# Minibinder interface with the transcriptional regulator ImmR

Target, from the Faecalibacterium HTH-type transcriptional regulator ImmR: MSTHPHPESARIIREARQAAGLTQLELAEKLGVTIGTIGYYERGAGQPKIDNLFALCDILHIRPADLLSADT

Starting minibinder, 83 residues: SGKTANEIFNEIVKEHGFNRANKIEFLDILHKYRRKIGLTKKEARKLLDDFHKKVNKNLSAEEAIKEFEKFLKKLLKEKRAQQ

Predicted structure:
Amino acid sequence: MSTHPHPESARIIREARQAAGLTQLELAEKLGVTIGTIGYYERGAGQPKIDNLFALCDILHIRPADLLSADT
Amino acid sequence: SGKTANEIFNEIVKEHGFNRANKIEFLDILHKYRRKIGLTKKEARKLLDDFHKKVNKNLSAEEAIKEFEKFLKKLLKEKRAQQ
């Protein structure tokens, strides 16, 4: 059990990363962040700030709207 | 130093009373037009700052979002005319 504020956005990121064939490390390298930051997103502990959000969505081929609306 | 894109966005949110749906719509529009225009991070931040300085602070959230897309469409048209 976890108290994650963003569980559905976390799932979307993880599934899109896996569909892209990327490890967490490879995604971190493409995004210019640490692997710990990817883990943070994929646990649902927080969402990326705007610059990382757009880059993440470009890399993973998802829309910011789909990601941000997931945890209504 | 200057404001980050997040700080500028948060000011727009506060000034126009964005709810969650408004925030999502605004960011989706920004993302779409960044890609269409081909803006760098620095250019996108400057564009957001320019919009923030120009936009009428009395507009509702929905009106501000419409003005934002209009602003971006105009910029796209101008960039294409220079090619």

The site on ImmR is mostly helical, with hydrophobic I50, F54, P64, A65 and L68 lying among charged K49, D51, D58 and R63. Binder helix 1 meets K49 and I50, helix 2 covers most of the hydrophobic surface and reaches D58, and helix 3 touches D51. Throughout, residues numbered 45 or lower are the binder's, and those numbered 48 or higher are the target's.

The structures and binding effects described here are plausible, but all are computed and none is measured. Each round makes its replacements in the baseline, meaning the best design so far, and is judged against it.

## Target I50, F54 and the surrounding surface

Round 1 makes N6->D and D28->E, and binding to the target probably improves. Like the asparagine before it, D6 rests against target K49 and I50 and hydrogen bonds to the I50 backbone, but it brings a negative charge near the lysine. The longer E28 keeps the contact with target A65, reaches P64 and adds a hydrogen bond to the A65 backbone. Either change could account for the gain, and both enter the baseline.

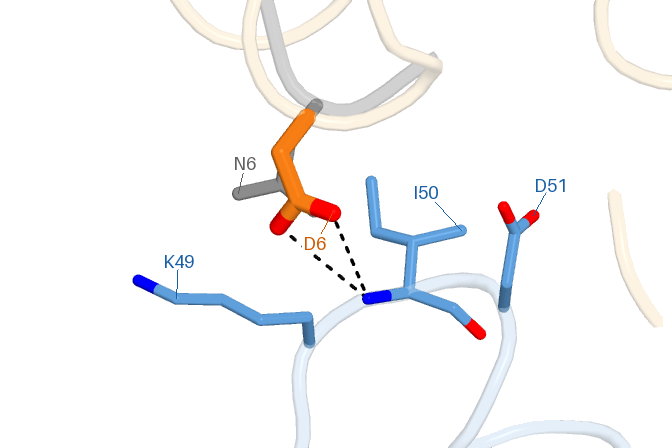
N6->D beside target K49, I50 and D51, with the old side chain in gray, the new one in orange and target residues in blue. These views use one predicted model apiece and draw its polar contacts as dashes; some don't hold up in repeat predictions, and the text doesn't count them.

In round 2, the predicted outcome of E28->I with R34->L is a large loss of binding. In the baseline, E28 bonds to the target backbone, while R34 lies against F54 and forms a salt bridge with D58. Hydrocarbon side chains can supply neither polar interaction, but the variant cannot be placed reliably, so the cause is uncertain.

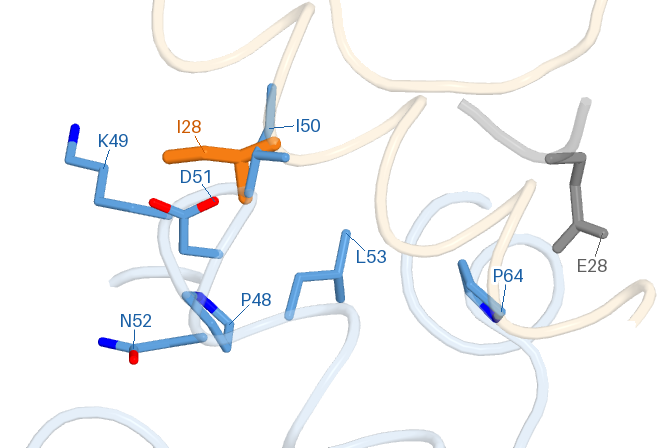
E28->I, with the variant overlaid on the earlier pose, shown with target P48 through L53 and P64.

Round 3 tries L27->H, for which we'd expect much weaker binding than the baseline's. L27 sits against target I50 and L68. There is no dependable model of the new complex, but a polar ring is probably a poor match for these aliphatic neighbors.

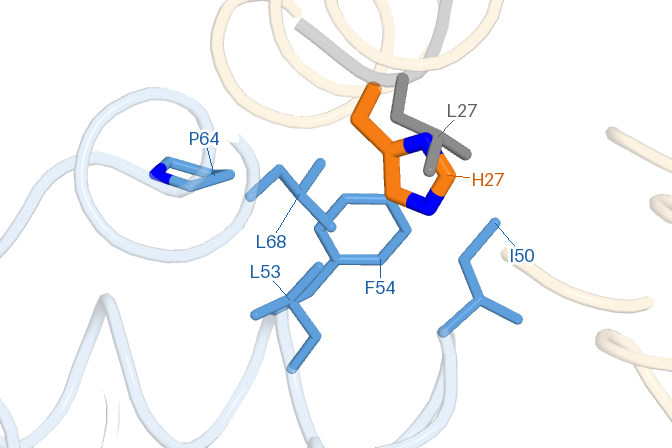
L27->H among target I50, L53, F54, P64 and L68.

For the L30->F and H31->Q variant of round 4, binding probably deteriorates. F30 touches target F54 as the leucine does. Q31 retains the histidine's contacts with F54, P64 and D58 and adds a hydrogen bond to the F54 backbone, while binder E28 loses touch with P64. These modest differences do not clearly explain the decline.

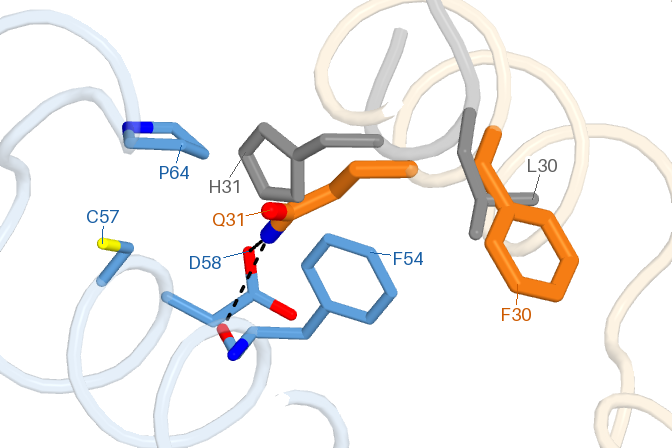
L30->F and H31->Q near target F54, C57, D58 and P64.

In round 5, the computed outcome of A5->S is a gain in binding. Both side chains lie against target I50, so the contacts offer no immediate explanation. Later models show S5 hydrogen bonding to target D51, which suggests a role for the hydroxyl. S5 joins the baseline.

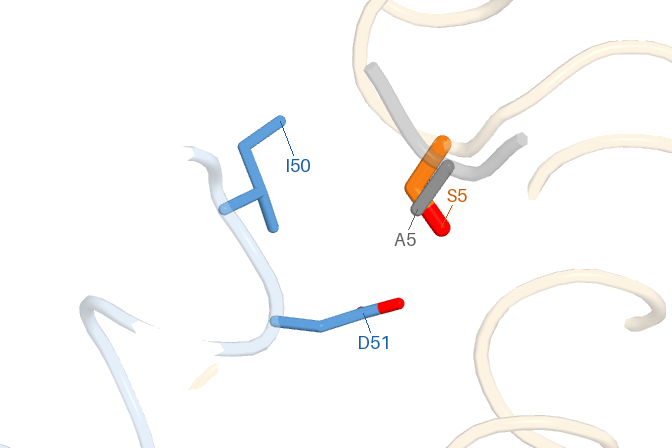
A5->S next to target I50 and D51.

## Target D58 and the region around L68

With D6->Q and H31->L in round 6, we'd expect binding far weaker than the baseline's. Q6 preserves the aspartate's contacts but lacks its charge. L31 still meets target F54 and P64 but cannot hydrogen bond to D58. Binder S5 also parts from I50, and L27 from L68. The missing bond to D58 is a plausible cause, though the two replacements cannot be separated.

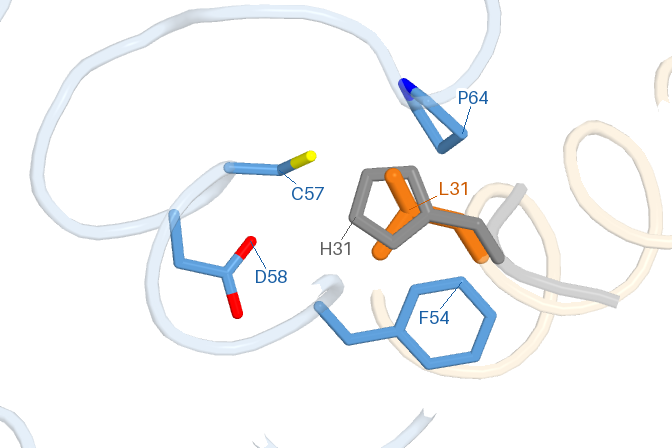
H31->L facing target F54, C57, D58 and P64.

Round 7 pairs R20->S with E28->M, and binding probably weakens. R20 hydrogen bonds to the backbone of target L68 and lies along S69 and T72, whereas the short serine makes no lasting contact. M28 stays against P64 and A65 without the glutamate's hydrogen bond. A new bond from binder K41 to target N52 apparently does not make up for these losses.

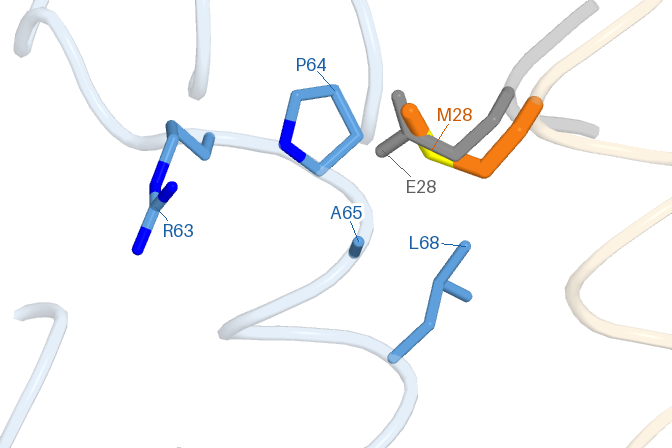
E28->M near target R63, P64, A65 and L68.

In round 8, the modelled result of D6->A with R35->K is a large loss of binding. Alanine removes the carboxylate near target K49. Lysine keeps the charge of R35, which pairs with target D58, but has less reach and a different hydrogen-bonding geometry. Either could matter, and the variant gives no trustworthy pose to distinguish them.

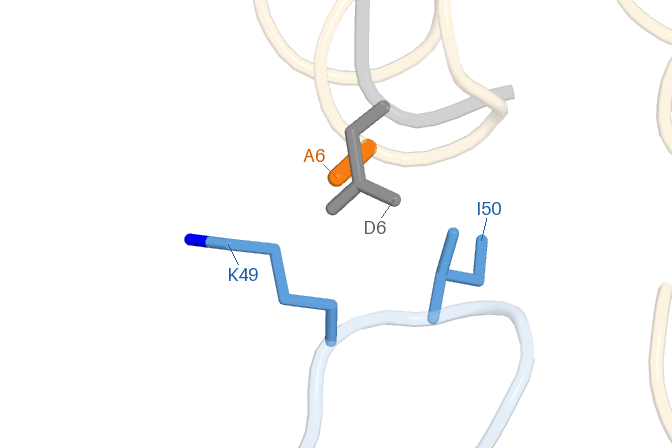
D6->A beside target K49 and I50.

Round 9 combines L27->W and E28->I, and we'd expect binding to fall far below the baseline's. Again the binder's placement is uncertain. Tryptophan may be too bulky for the space leucine fills against target I50 and L68, and isoleucine cannot reproduce the glutamate's bond to the A65 backbone.

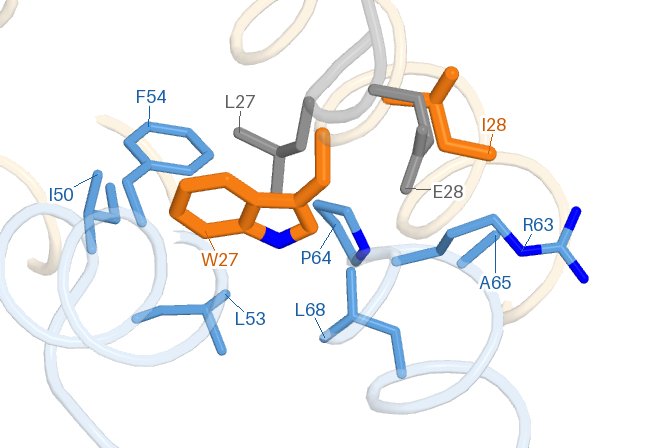
L27->W and E28->I with target I50, F54, P64, A65, L68 and nearby residues.

For R20->H in round 10, binding probably remains about the same. Histidine keeps the hydrogen bond to the target L68 backbone and the contact with T72, giving up S69, while binder K41 gains a bond to N52. Reaching that backbone may matter more than carrying a full positive charge. The baseline keeps R20.

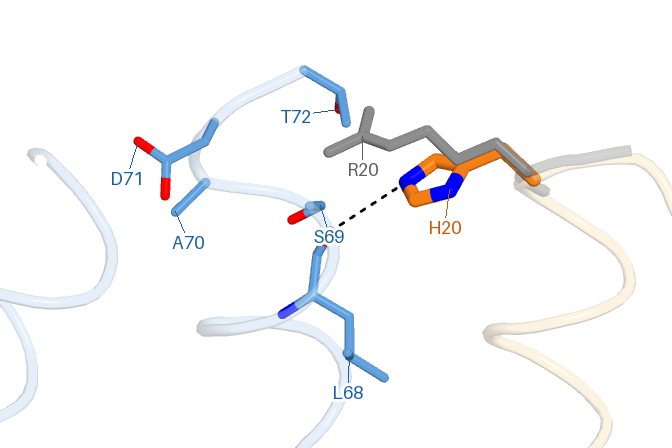
R20->H along target L68, S69, A70, D71 and T72.

## Helix 2 across target F54, D58 and P64

In round 11, the predicted outcome of E28->D with H31->E is a large drop in binding. The shorter D28 only grazes target A65, losing the backbone bond and the P64 contact. E31 still meets F54 and P64, but puts a negative charge beside D58, where histidine offers a hydrogen bond. Repulsion between the acids is a likely contributor.

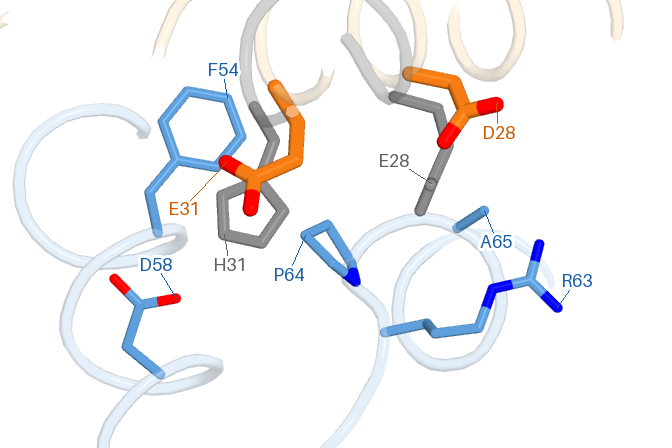
E28->D and H31->E opposite target F54, D58, R63, P64 and A65.

Round 12 makes R34->K, and we'd expect stronger binding than the baseline's. In this baseline the arginine leans on target F54, whereas the lysine hardly reaches it. The contacts do not explain the gain. K34 is carried forward.

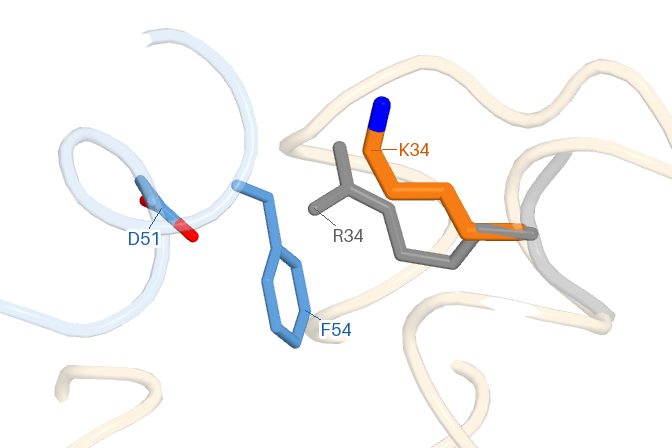
R34->K near target D51 and F54.

With E28->D alone in round 13, binding probably persists unchanged. Here the aspartate keeps both the packing and the backbone hydrogen bond at target A65, and trades the P64 contact for a salt bridge with R63. Either acid seems to serve, which points toward H31->E as the main liability in round 11, although the baselines differ at position 34. E28 stays.

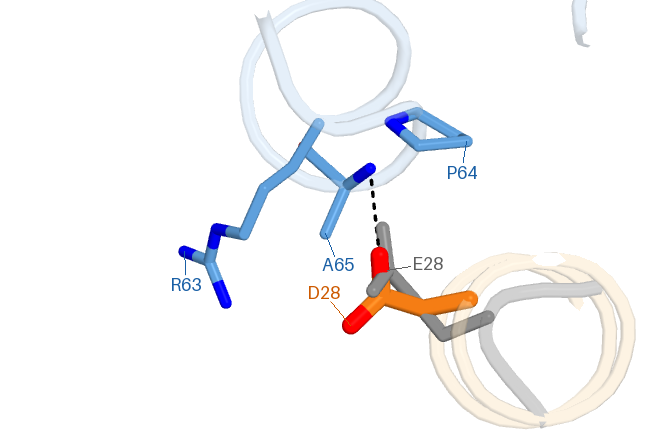
E28->D beside target R63, P64 and A65.

In round 14, the computed result of F9->V with E28->F is a large loss of binding. The smaller V9 no longer holds target I50. F28 leaves A65 and lies against F54, C57, D58 and P64 as the binder shifts. Binder L27 now meets F54 and H31 meets A55, but S5 loses I50 and D51, and D6 loses K49. The new packing seems to come at the expense of helix 1.

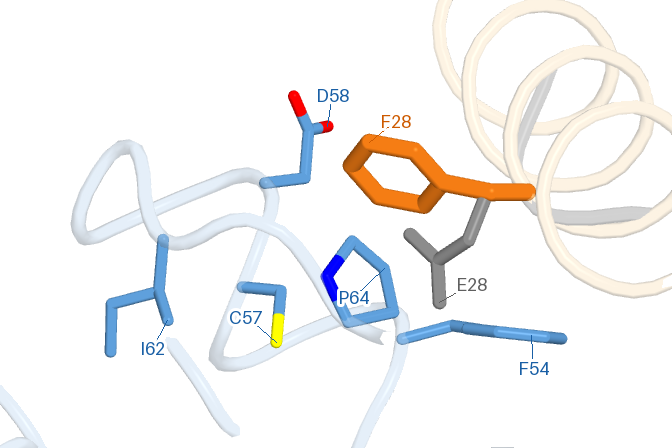
E28->F, with the old binder overlaid on the new pose, near target F54, C57, D58, I62 and P64.

For E28->I and L30->I in round 15, we'd expect weaker binding than the baseline's. I30 still touches target F54, while I28 keeps only its packing against A65, without the hydrogen bond or P64. Binder R20 picks up T72, but I24 loses A65 and S69. Isoleucine branches close to the backbone, which may alter how helix 2 seats.

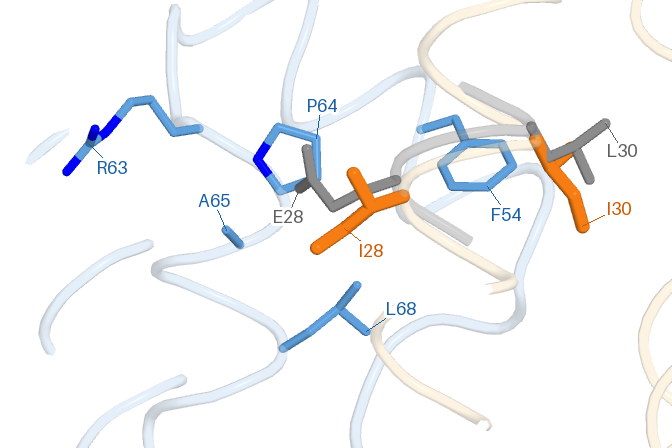
E28->I and L30->I with target F54, R63, P64, A65 and L68.

Round 16 makes S5->A and I24->L, and binding probably deteriorates sharply. A5 keeps target I50 but loses the hydrogen bond to D51. I24 spans A65, L68 and S69, whereas leucine reaches only L68. Binder L27 also loses L68, E28 loses P64, and R20 gives up a bond to the D71 backbone while gaining T72. Round 5 suggests that removing the serine costs something, and the change of shape at position 24 may add to it.

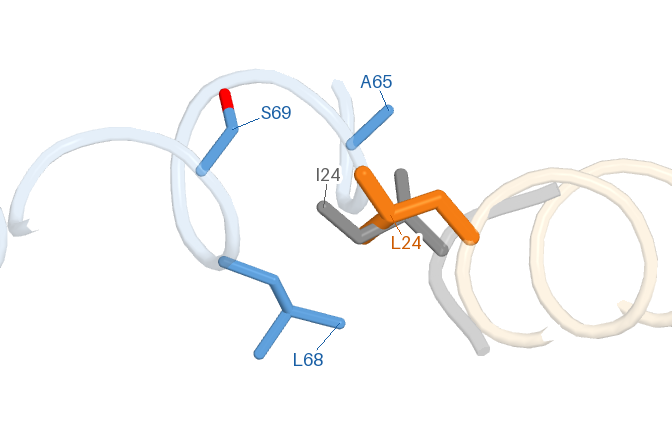
I24->L against target A65, L68 and S69.

In round 17, the predicted outcome of L30->M with H31->Y is a gain in binding. M30 takes over the leucine's contact with target F54. Y31 keeps the histidine's packing against F54 and P64 and its hydrogen bond to D58, then adds packing against C57 and D58 and a bond to the D58 backbone. A longer ring tipped with a hydroxyl appears to suit this partly hydrophobic, partly acidic patch, though methionine may contribute too. Both enter the baseline.

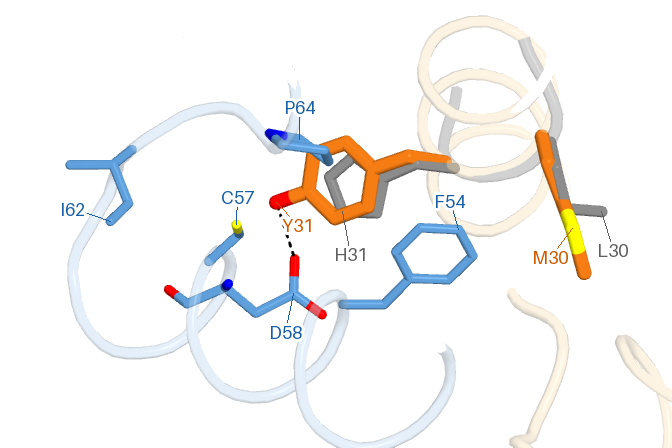
L30->M and H31->Y among target F54, C57, D58, I62 and P64.

Round 18 tries Y31->I, for which we'd expect much weaker binding than the baseline's. Isoleucine retains target F54 and P64 but loses C57 and every interaction with D58. Binder I24 also loses L68, while K34 gains F54 and K41 bonds to N52. As with leucine in round 6, hydrophobic contact alone seems insufficient here.

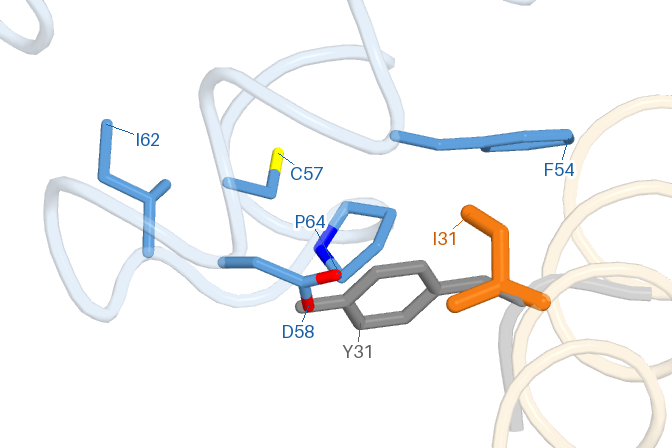
Y31->I near target F54, C57, D58, I62 and P64.

For Y31->E in round 19, binding probably falls steeply. Glutamate loses the tyrosine's hold on target F54, C57 and D58 and only brushes R63 and P64. The binder shifts, with S5 moving from I50 and D51 to F54, and D6 from K49 to N52 and L53. Loss of the ring and repulsion from D58 are both plausible causes, consistent with round 11.

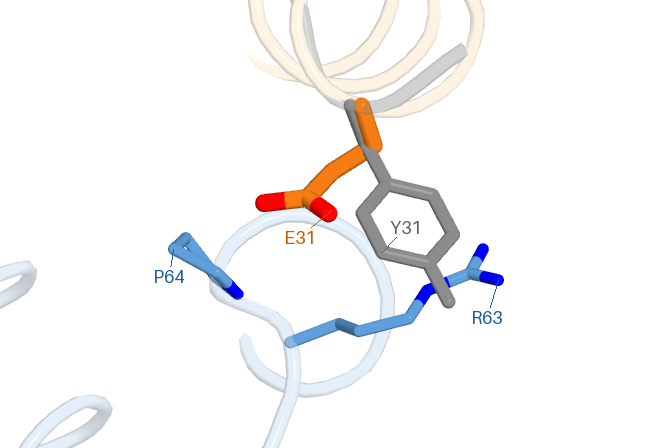
Y31->E, with the old binder overlaid on the new pose, beside target R63 and P64.

## The whole interface

The best design overall is the round 17 variant: SGKTSDEIFNEIVKEHGFNRANKIEFLEIMYKYKRKIGLTKKEARKLLDDFHKKVNKNLSAEEAIKEFEKFLKKLLKEKRAQQ

It differs from the start by A5->S, N6->D, D28->E, L30->M, H31->Y and R34->K. Its predicted binding is far better than the starting design's, and its interface is modelled with confidence.

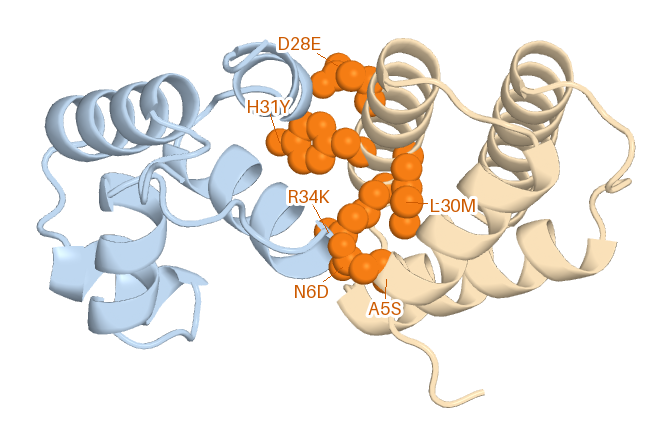
The final complex, with the target in pale blue, the binder in pale orange and the side chains that differ from the start as orange spheres.

The predictions favor a hydrophobic center made of binder F9 against target I50, L27 against I50 and L68, I24 across A65, L68 and S69, and M30 on F54. The clearest evidence is for leucine at 27, since the other three positions change only alongside a second replacement. At position 31 they favor a ring that can both pack on F54 and P64 and donate a hydrogen bond to D58, with tyrosine the best of those tried.

Around that center, the predictions favor polar side chains matched to the target's backbone and charges: serine at 5 near D51, aspartate at 6 near K49, arginine or histidine at 20 for the L68 backbone, and either acid at 28 for the A65 backbone. Lysine is preferred to arginine at 34, for reasons that remain unclear. The best design also pairs binder R35 with target D58 and R45 with D51, though neither salt bridge is tested alone.

The predictions argue most directly against histidine at 27 and against an acidic or purely aliphatic side chain at 31. With less certainty, because the evidence comes from paired replacements, they also disfavor tryptophan at 27, leucine at 24, small side chains at 9 and 20, and hydrophobic residues at 28.